User: The target is adenine phosphoribosyltransferase from Helotiales.

Target sequence: MSTSPQTPESNQQLTTDHASQRREPESTPSSSELTSVTLKLRKALRNFPDFPIPGIDFVDILPLFANHDLHESLIRALELQVLLVNDGKKPDVIVGLDARGFLFGPSLALRLGAGFAPVRKRGKLPGPTEEASFEKEYGQDYFQIQKDAIKPGNRYWL

Starting binder: QEIVIIVVLLFSNDDDDDDDIKKIIKAALKLILSVTGSKKKFKVRFYTSFDSKDISIIGYRFDLDV

Co-folded model of the target and the binder:
Amino acid sequence: MSTSPQTPESNQQLTTDHASQRREPESTPSSSELTSVTLKLRKALRNFPDFPIPGIDFVDILPLFANHDLHESLIRALELQVLLVNDGKKPDVIVGLDARGFLFGPSLALRLGAGFAPVRKRGKLPGPTEEASFEKEYGQDYFQIQKDAIKPGNRYWL
Amino acid sequence: QEIVIIVVLLFSNDDDDDDDIKKIIKAALKLILSVTGSKKKFKVRFYTSFDSKDISIIGYRFDLDV
Repeated sequence: MSTSPQTPESNQQLTTDHASQRREPESTPSSSELTSVTLKLRKALRNFPDFPIPGIDFVDILPLFANHDLHESLIRALELQVLLVNDGKKPDVIVGLDARGFLFGPSLALRLGAGFAPVRKRGKLPGPTEEASFEKEYGQDYFQIQKDAIKPGNRYWL
Repeated sequence: QEIVIIVVLLFSNDDDDDDDIKKIIKAALKLILSVTGSKKKFKVRFYTSFDSKDISIIGYRFDLDV
């Protein structure tokens, strides 16, 4: 017995063009605040030419974390972006990738009332993990996440 | 009932290949799909927090139907 055509064509090959999905995003004051905060943050970035090797122009983001006001502004900008993209709905989990995702992911999750789950290179997480590979120019690297990091019933998360 | 998951990455705008960034994102998506056991009823949305040549933060949203 067919059990769920309610999800409109929920099979993975289904491409449905929903007119409601194309509704125009509302222009909001949060978009203006995000622009203003982004400019403030850009001014605090620093460049280190030829670091760590010649030919690299390294962008240093650490000043954004060392200063309380910049750090708060950074997390606020990320919060606004999440809410803007998500029609004001908060996520249940923020997943942060090794390594820079750990600098802001937990604070962002805390602001949004979400859990935080890290993804790390192979061998860095204890317990049962799921693993995925990706190709690099000279081989493969592997990322892992703990199997219990994301749970469907986490609406009872306190 | 819907569970929303946002994956957040931070990339600098150095000489890194854009294809490497896409491969990293796909690996993260595989991990999330594996952990949730979900095979259906998810939405993936992409966004960028900064419009800057220096920094990009990329998020993906997963909507899991519970």

All structures and binding effects here are computed estimates, which only experiments could confirm.

In the first trial, is V7S, L10A and L31G a predicted gain, loss or neutral change?

Expert: A loss, so the start remains the incumbent. The substitutions strip hydrophobic bulk from the binder's first strand (7, 10) and helix (31). Neither design docks convincingly, so contacts cannot explain the difference.

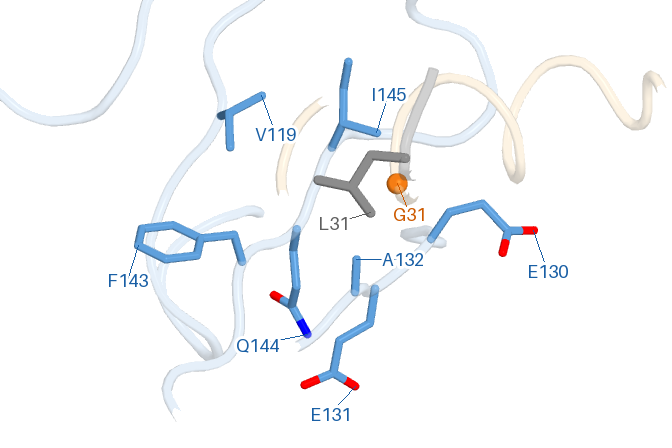
L31G near target V119, F143 and I145, with the old side chain gray, the new one orange and target residues blue. Throughout, dashed lines are the polar contacts of just the one model drawn; the text goes by what most predictions agree on, which may be fewer bonds.

User: Is predicted binding better after L31Y and S34Y?

Expert: No, worse, and both are dropped. With these large aromatics on the binder's helix, there is still no reliable pose to interpret.

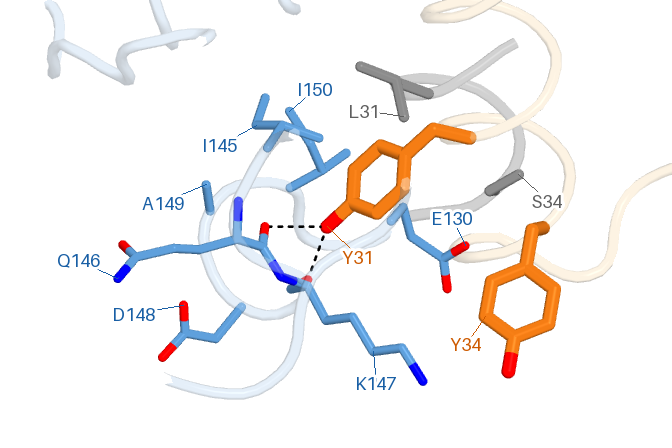
L31Y and S34Y near target E130, I145 and K147.

User: With A28M, I32L and V35I, is the binder expected to hold more tightly or more loosely?

Expert: More loosely, so the start stays. These substitutions keep the helix positions hydrophobic, but the binder's placement remains too uncertain to suggest a cause.

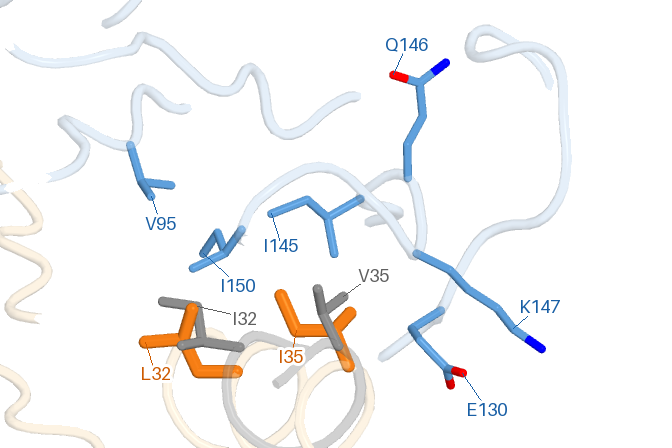
V35I and I32L near target V95, I145 and I150.

User: Is modelled binding gained or reduced with V4W, I32A and Y47N?

Expert: Reduced, and they are discarded. The binder's first strand gains bulk while its helix and second strand lose some, again without a trustworthy pose.

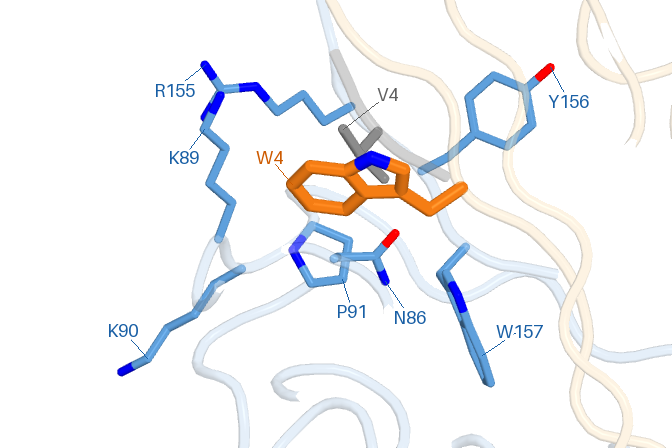
V4W near target K89, P91 and W157, with the old binder laid onto the new pose.

User: Would I3R, D54N and R61Y be a predicted gain or loss?

Expert: A gain, giving a new incumbent with a credible pose. Binder N54, in a loop, rests against target V59, and Y61, on the third strand, against target V85. Uncharged side chains plausibly suit those valines better. Binder R3 sits near the like-charged target K89, so not every substitution need be helping.

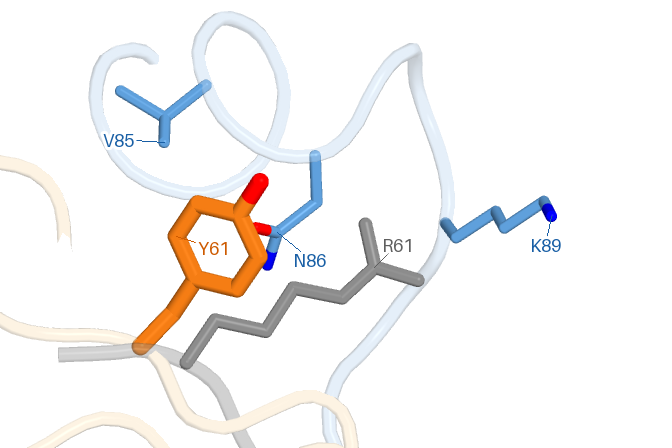
R61Y near target V85, N86 and K89.

User: How would you label D20L, I24E and S34A: predicted gain, loss or neutral?

Expert: Gain, and all three helix substitutions carry forward. Binder D20 only grazed target E135 and K136, whereas L20 packs against target F134 and K136, probably a better match for that aromatic ring. Position 24 keeps target F134 and F143, and 34 keeps target E130. Binder D16 also gains a salt bridge to target R100, so the credit is hard to divide.

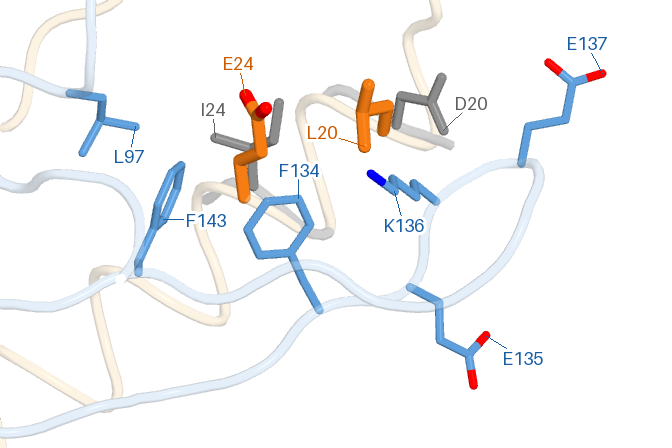
I24E and D20L near target F134, K136 and F143.

User: Is computed binding better after I5V and F42V?

Expert: Not better; about unchanged, so the incumbent stays. Binder position 5 still touches target P91 and hydrogen-bonds to target D92 and V93 through its backbone, which valine does as readily as isoleucine. Loop position 42 has no lasting contact either way.

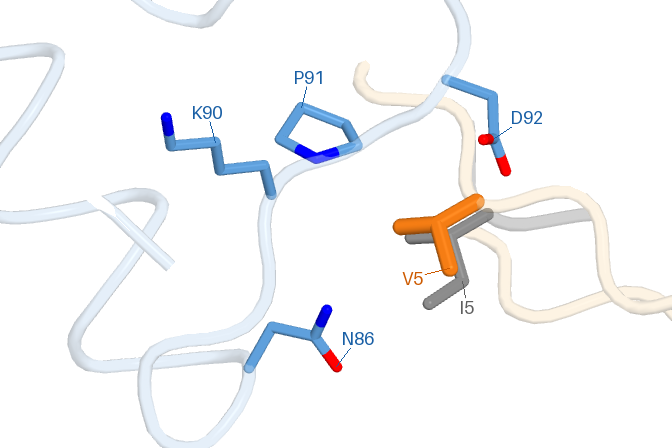
I5V near target P91 and D92.

User: Do I6T and K39Y make the modelled hold tighter or looser?

Expert: Neither, and they are left behind. The pose shifts: binder position 6 gives up target V95 and I150 for P91 and backbone bonds to D92 and V93, while binder V7 takes over its old partners. Binder Y39 reaches target P152, but the salt bridge to target R100 goes. The exchanges may simply cancel.

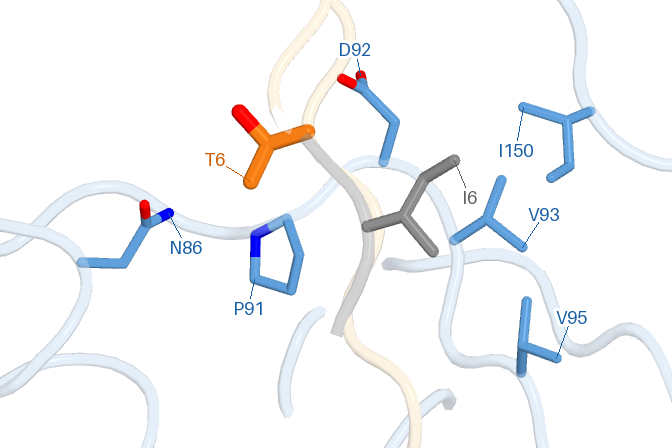
I6T near target P91, D92, V93 and V95.

User: Is predicted binding gained or reduced with V8I and K43R?

Expert: Neither, so the incumbent stands. Despite a shifted pose, binder I8 meets target V95 and L97 just as valine did, and position 43, on the second strand, still has no steady partner.

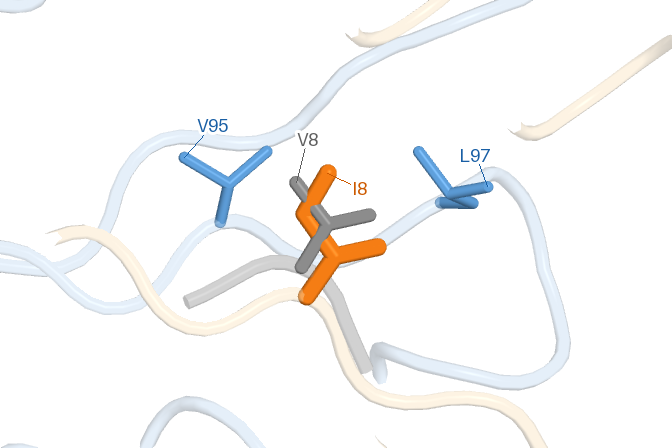
V8I near target V95 and L97.

User: Would E2L and V7L be a computed gain or loss?

Expert: A gain, and both are adopted. Binder E2 only brushed target P152 and G153; in the shifted pose, L2 lies against target D92 and I150. Binder position 7 leaves target P91, keeps I94 and a backbone bond to V95, and now reaches F104 and L108 on a target helix. The added hydrophobic packing seems to outweigh losing the salt bridge to target R100.

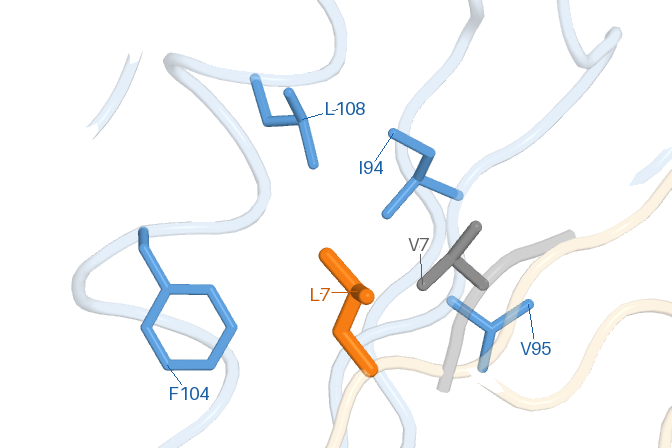
V7L near target I94, F104 and L108, with the old binder laid onto the new pose.

User: Label the prediction for E24I and L31Q: gain, loss or neutral.

Expert: A large loss, and both are rejected. The binder no longer docks reliably. Its E24 lay against target F134 and F143, and its L31 against V119, E130 through A132, and F143 through I145. Isoleucine at 24 was compatible with an earlier pose, so suspicion falls on putting polar glutamine into that largely hydrophobic patch, though it is not tested alone.

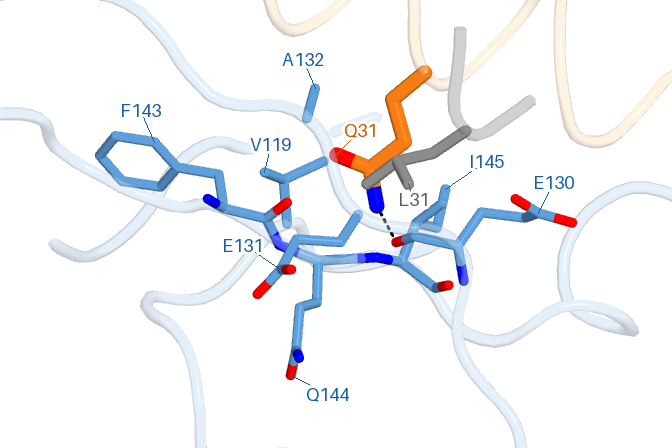
L31Q near target V119, A132, F143 and I145.

User: Is binding expected to be better after L2N, L9K and Y61F?

Expert: No, worse, so the incumbent is retained. Binder L9 packed against target R100 and F104; K9 instead brings a positive charge beside R100, which probably repels it. Binder N2 loses target I150 and only skims D92 and G153, while position 61 keeps target N86.

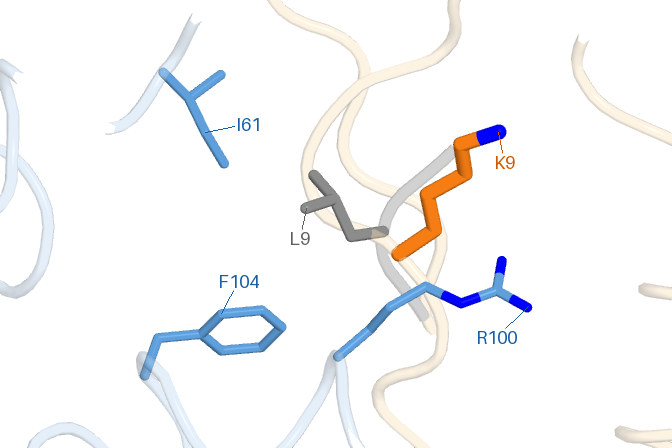
L9K near target I61, R100 and F104.

User: Does I5V alone give tighter or looser predicted binding than the incumbent?

Expert: Tighter, and it carries forward. Binder position 5 trades target V82 for I94, keeping P91 and its backbone bonds to V93 and V95. Binder Y61 now reaches target V82 and V85, and L9 reaches target I61. The smaller side chain may let its neighbors settle closer. It was neutral alongside F42V in an earlier pose, so its benefit appears to depend on context.

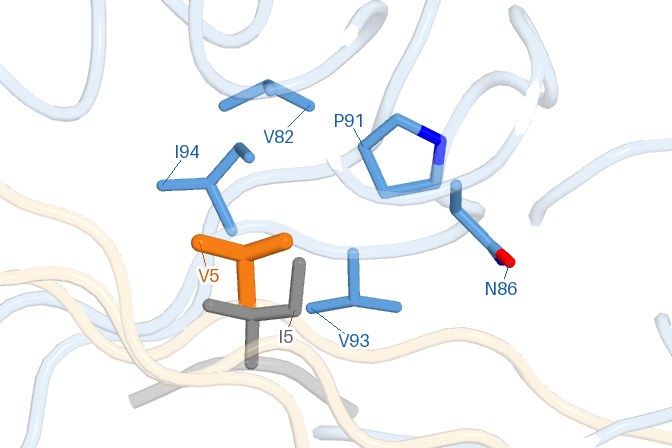
I5V near target V82, P91 and I94.

User: Is computed binding gained or reduced with K40N, F42Y and F50Q?

Expert: Reduced, so none is kept. Binder F50, on the second strand, packed against target L41 and L74, whereas Q50 finds no stable partner. The pose moves, and binder L7 loses target F104. Binder Y42 gains a hydrogen bond to the backbone of target S10, and position 40 stays unengaged. The lost hydrophobic packing is the likeliest cost.

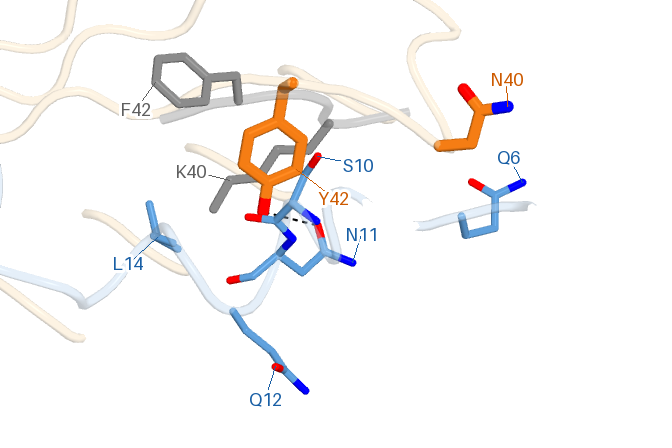
F42Y and K40N near target S10 and N11, with the old binder laid onto the new pose.

User: Would Y47F and S52T be a modelled gain or loss?

Expert: A gain, making a new incumbent. Binder Y47 made a backbone hydrogen bond to target Q81; in the shifted pose, F47 packs along Q81, V82 and V85, a helix face that plausibly favors the less polar ring. Binder T52 sits against target R42, which serine hardly reached. Binder D17 also gains a salt bridge to target R100.

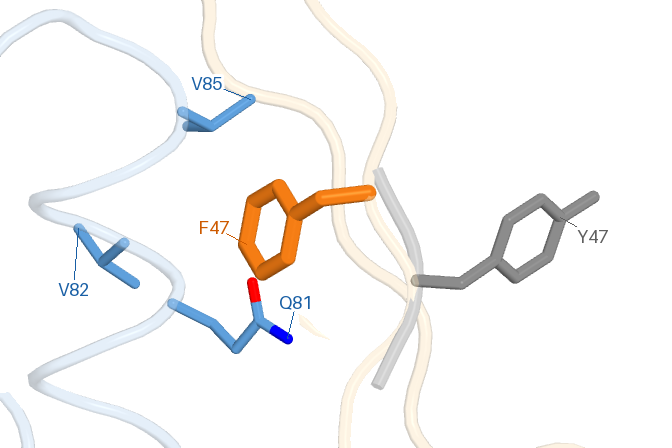
Y47F near target Q81, V82 and V85, with the old binder laid onto the new pose.

User: Are T36I and I57F a predicted gain, loss or neutral change?

Expert: Neutral, so the incumbent stays. Binder position 36 touches target I150 either way. On the third strand, F57 adds target L74 to L78 and F104, but binder L7 loses target L108 and V35 loses target I145. The extra bulk may only redistribute the packing.

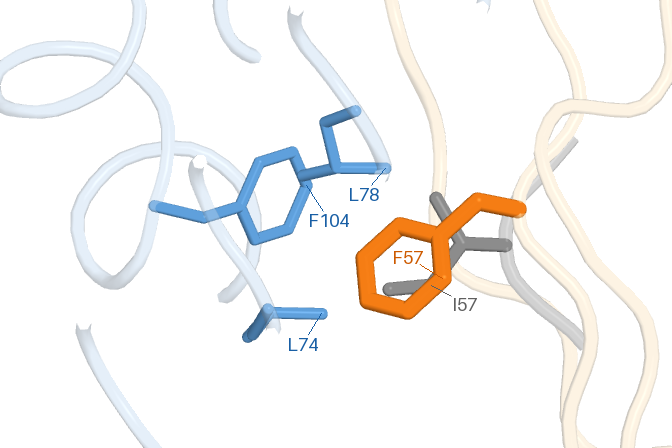
I57F near target L74, L78 and F104.

User: Is modelled binding better after R3A and L31V?

Expert: About the same, and neither is adopted. Binder A3 loses the hydrogen bond to target K90's backbone but keeps its own backbone bonds to target D92 and V93. Binder V31 loses target V119, F143 and Q144 but retains E130 through A132 and I145, suggesting that a smaller hydrophobe suffices. A new salt bridge from binder D63 to target K89 may compensate.

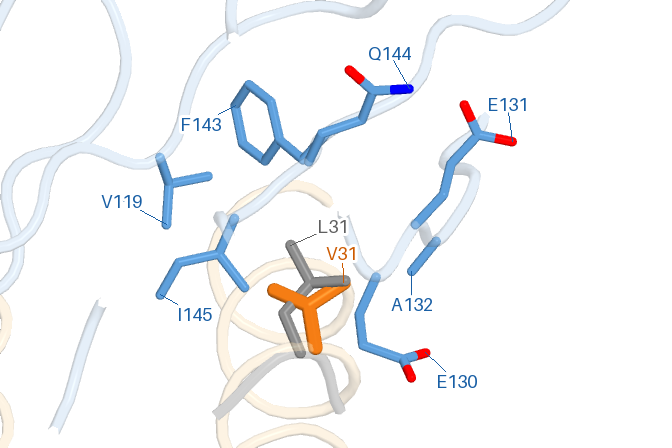
L31V near target A132, F143 and I145.

User: With F11N, R45K and S49A, is the predicted hold tighter or looser?

Expert: Tighter, and all three are kept. Binder position 11 loses its contact with target R100. On the second strand, K45 retains target V85 and the hydrogen bond to N86, and A49 still touches target Q81. These contacts do not explain the gain, though new packing of binder V4 on target V93, and binder L7 on target L78, may contribute.

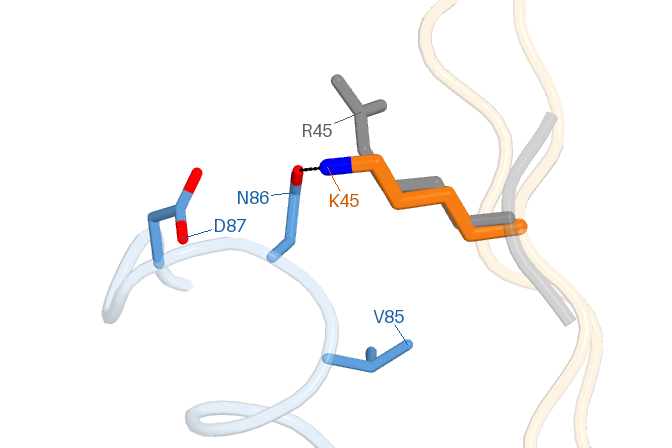
R45K near target V85, N86 and D87.

User: Which design is best overall?

Expert: This incumbent, with a confidently modelled interface and far better predicted binding than the start.

Final binder: QLRVVILVLLNSNDDDDDDLIKKEIKAALKLILAVTGSKKKFKVKFFTAFDTKNISIIGYYFDLDV

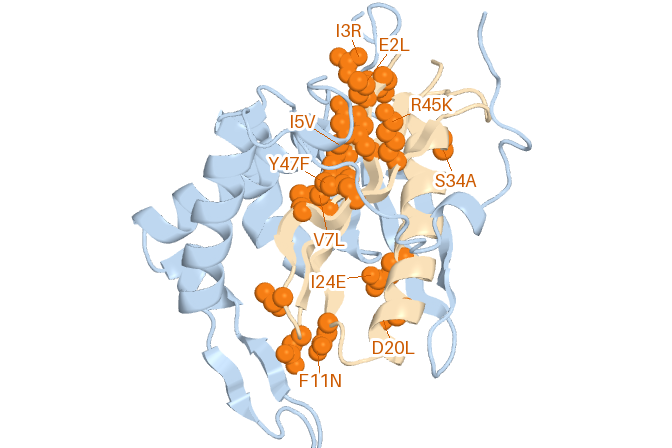
The whole final complex, with the target pale blue, the binder pale orange and side chains that differ from the start as orange spheres.

User: What does this target want from a binder?

Expert: The predictions favor a first strand that pairs, through the backbone of binder positions 3 and 5, with target D92, V93 and V95. They favor valine at 5, and leucines at 7 and 9 against the hydrophobic surface around target F104.

On the binder's helix, they favor leucine at 20 against target F134 and an aliphatic side chain at 31 against the strands carrying target A132 and I145. On the other strands, aromatics at 47 and 61 cover target V82 and V85, phenylalanine at 50 meets target L41, and isoleucine suffices at 57.

They argue against positive charge at 9, beside target R100, and against polar replacements at 2, 31 and 50. Extra bulk at 8 or 57 brings no evident benefit. Most substitutions come in groups, so these position-by-position preferences remain inferences.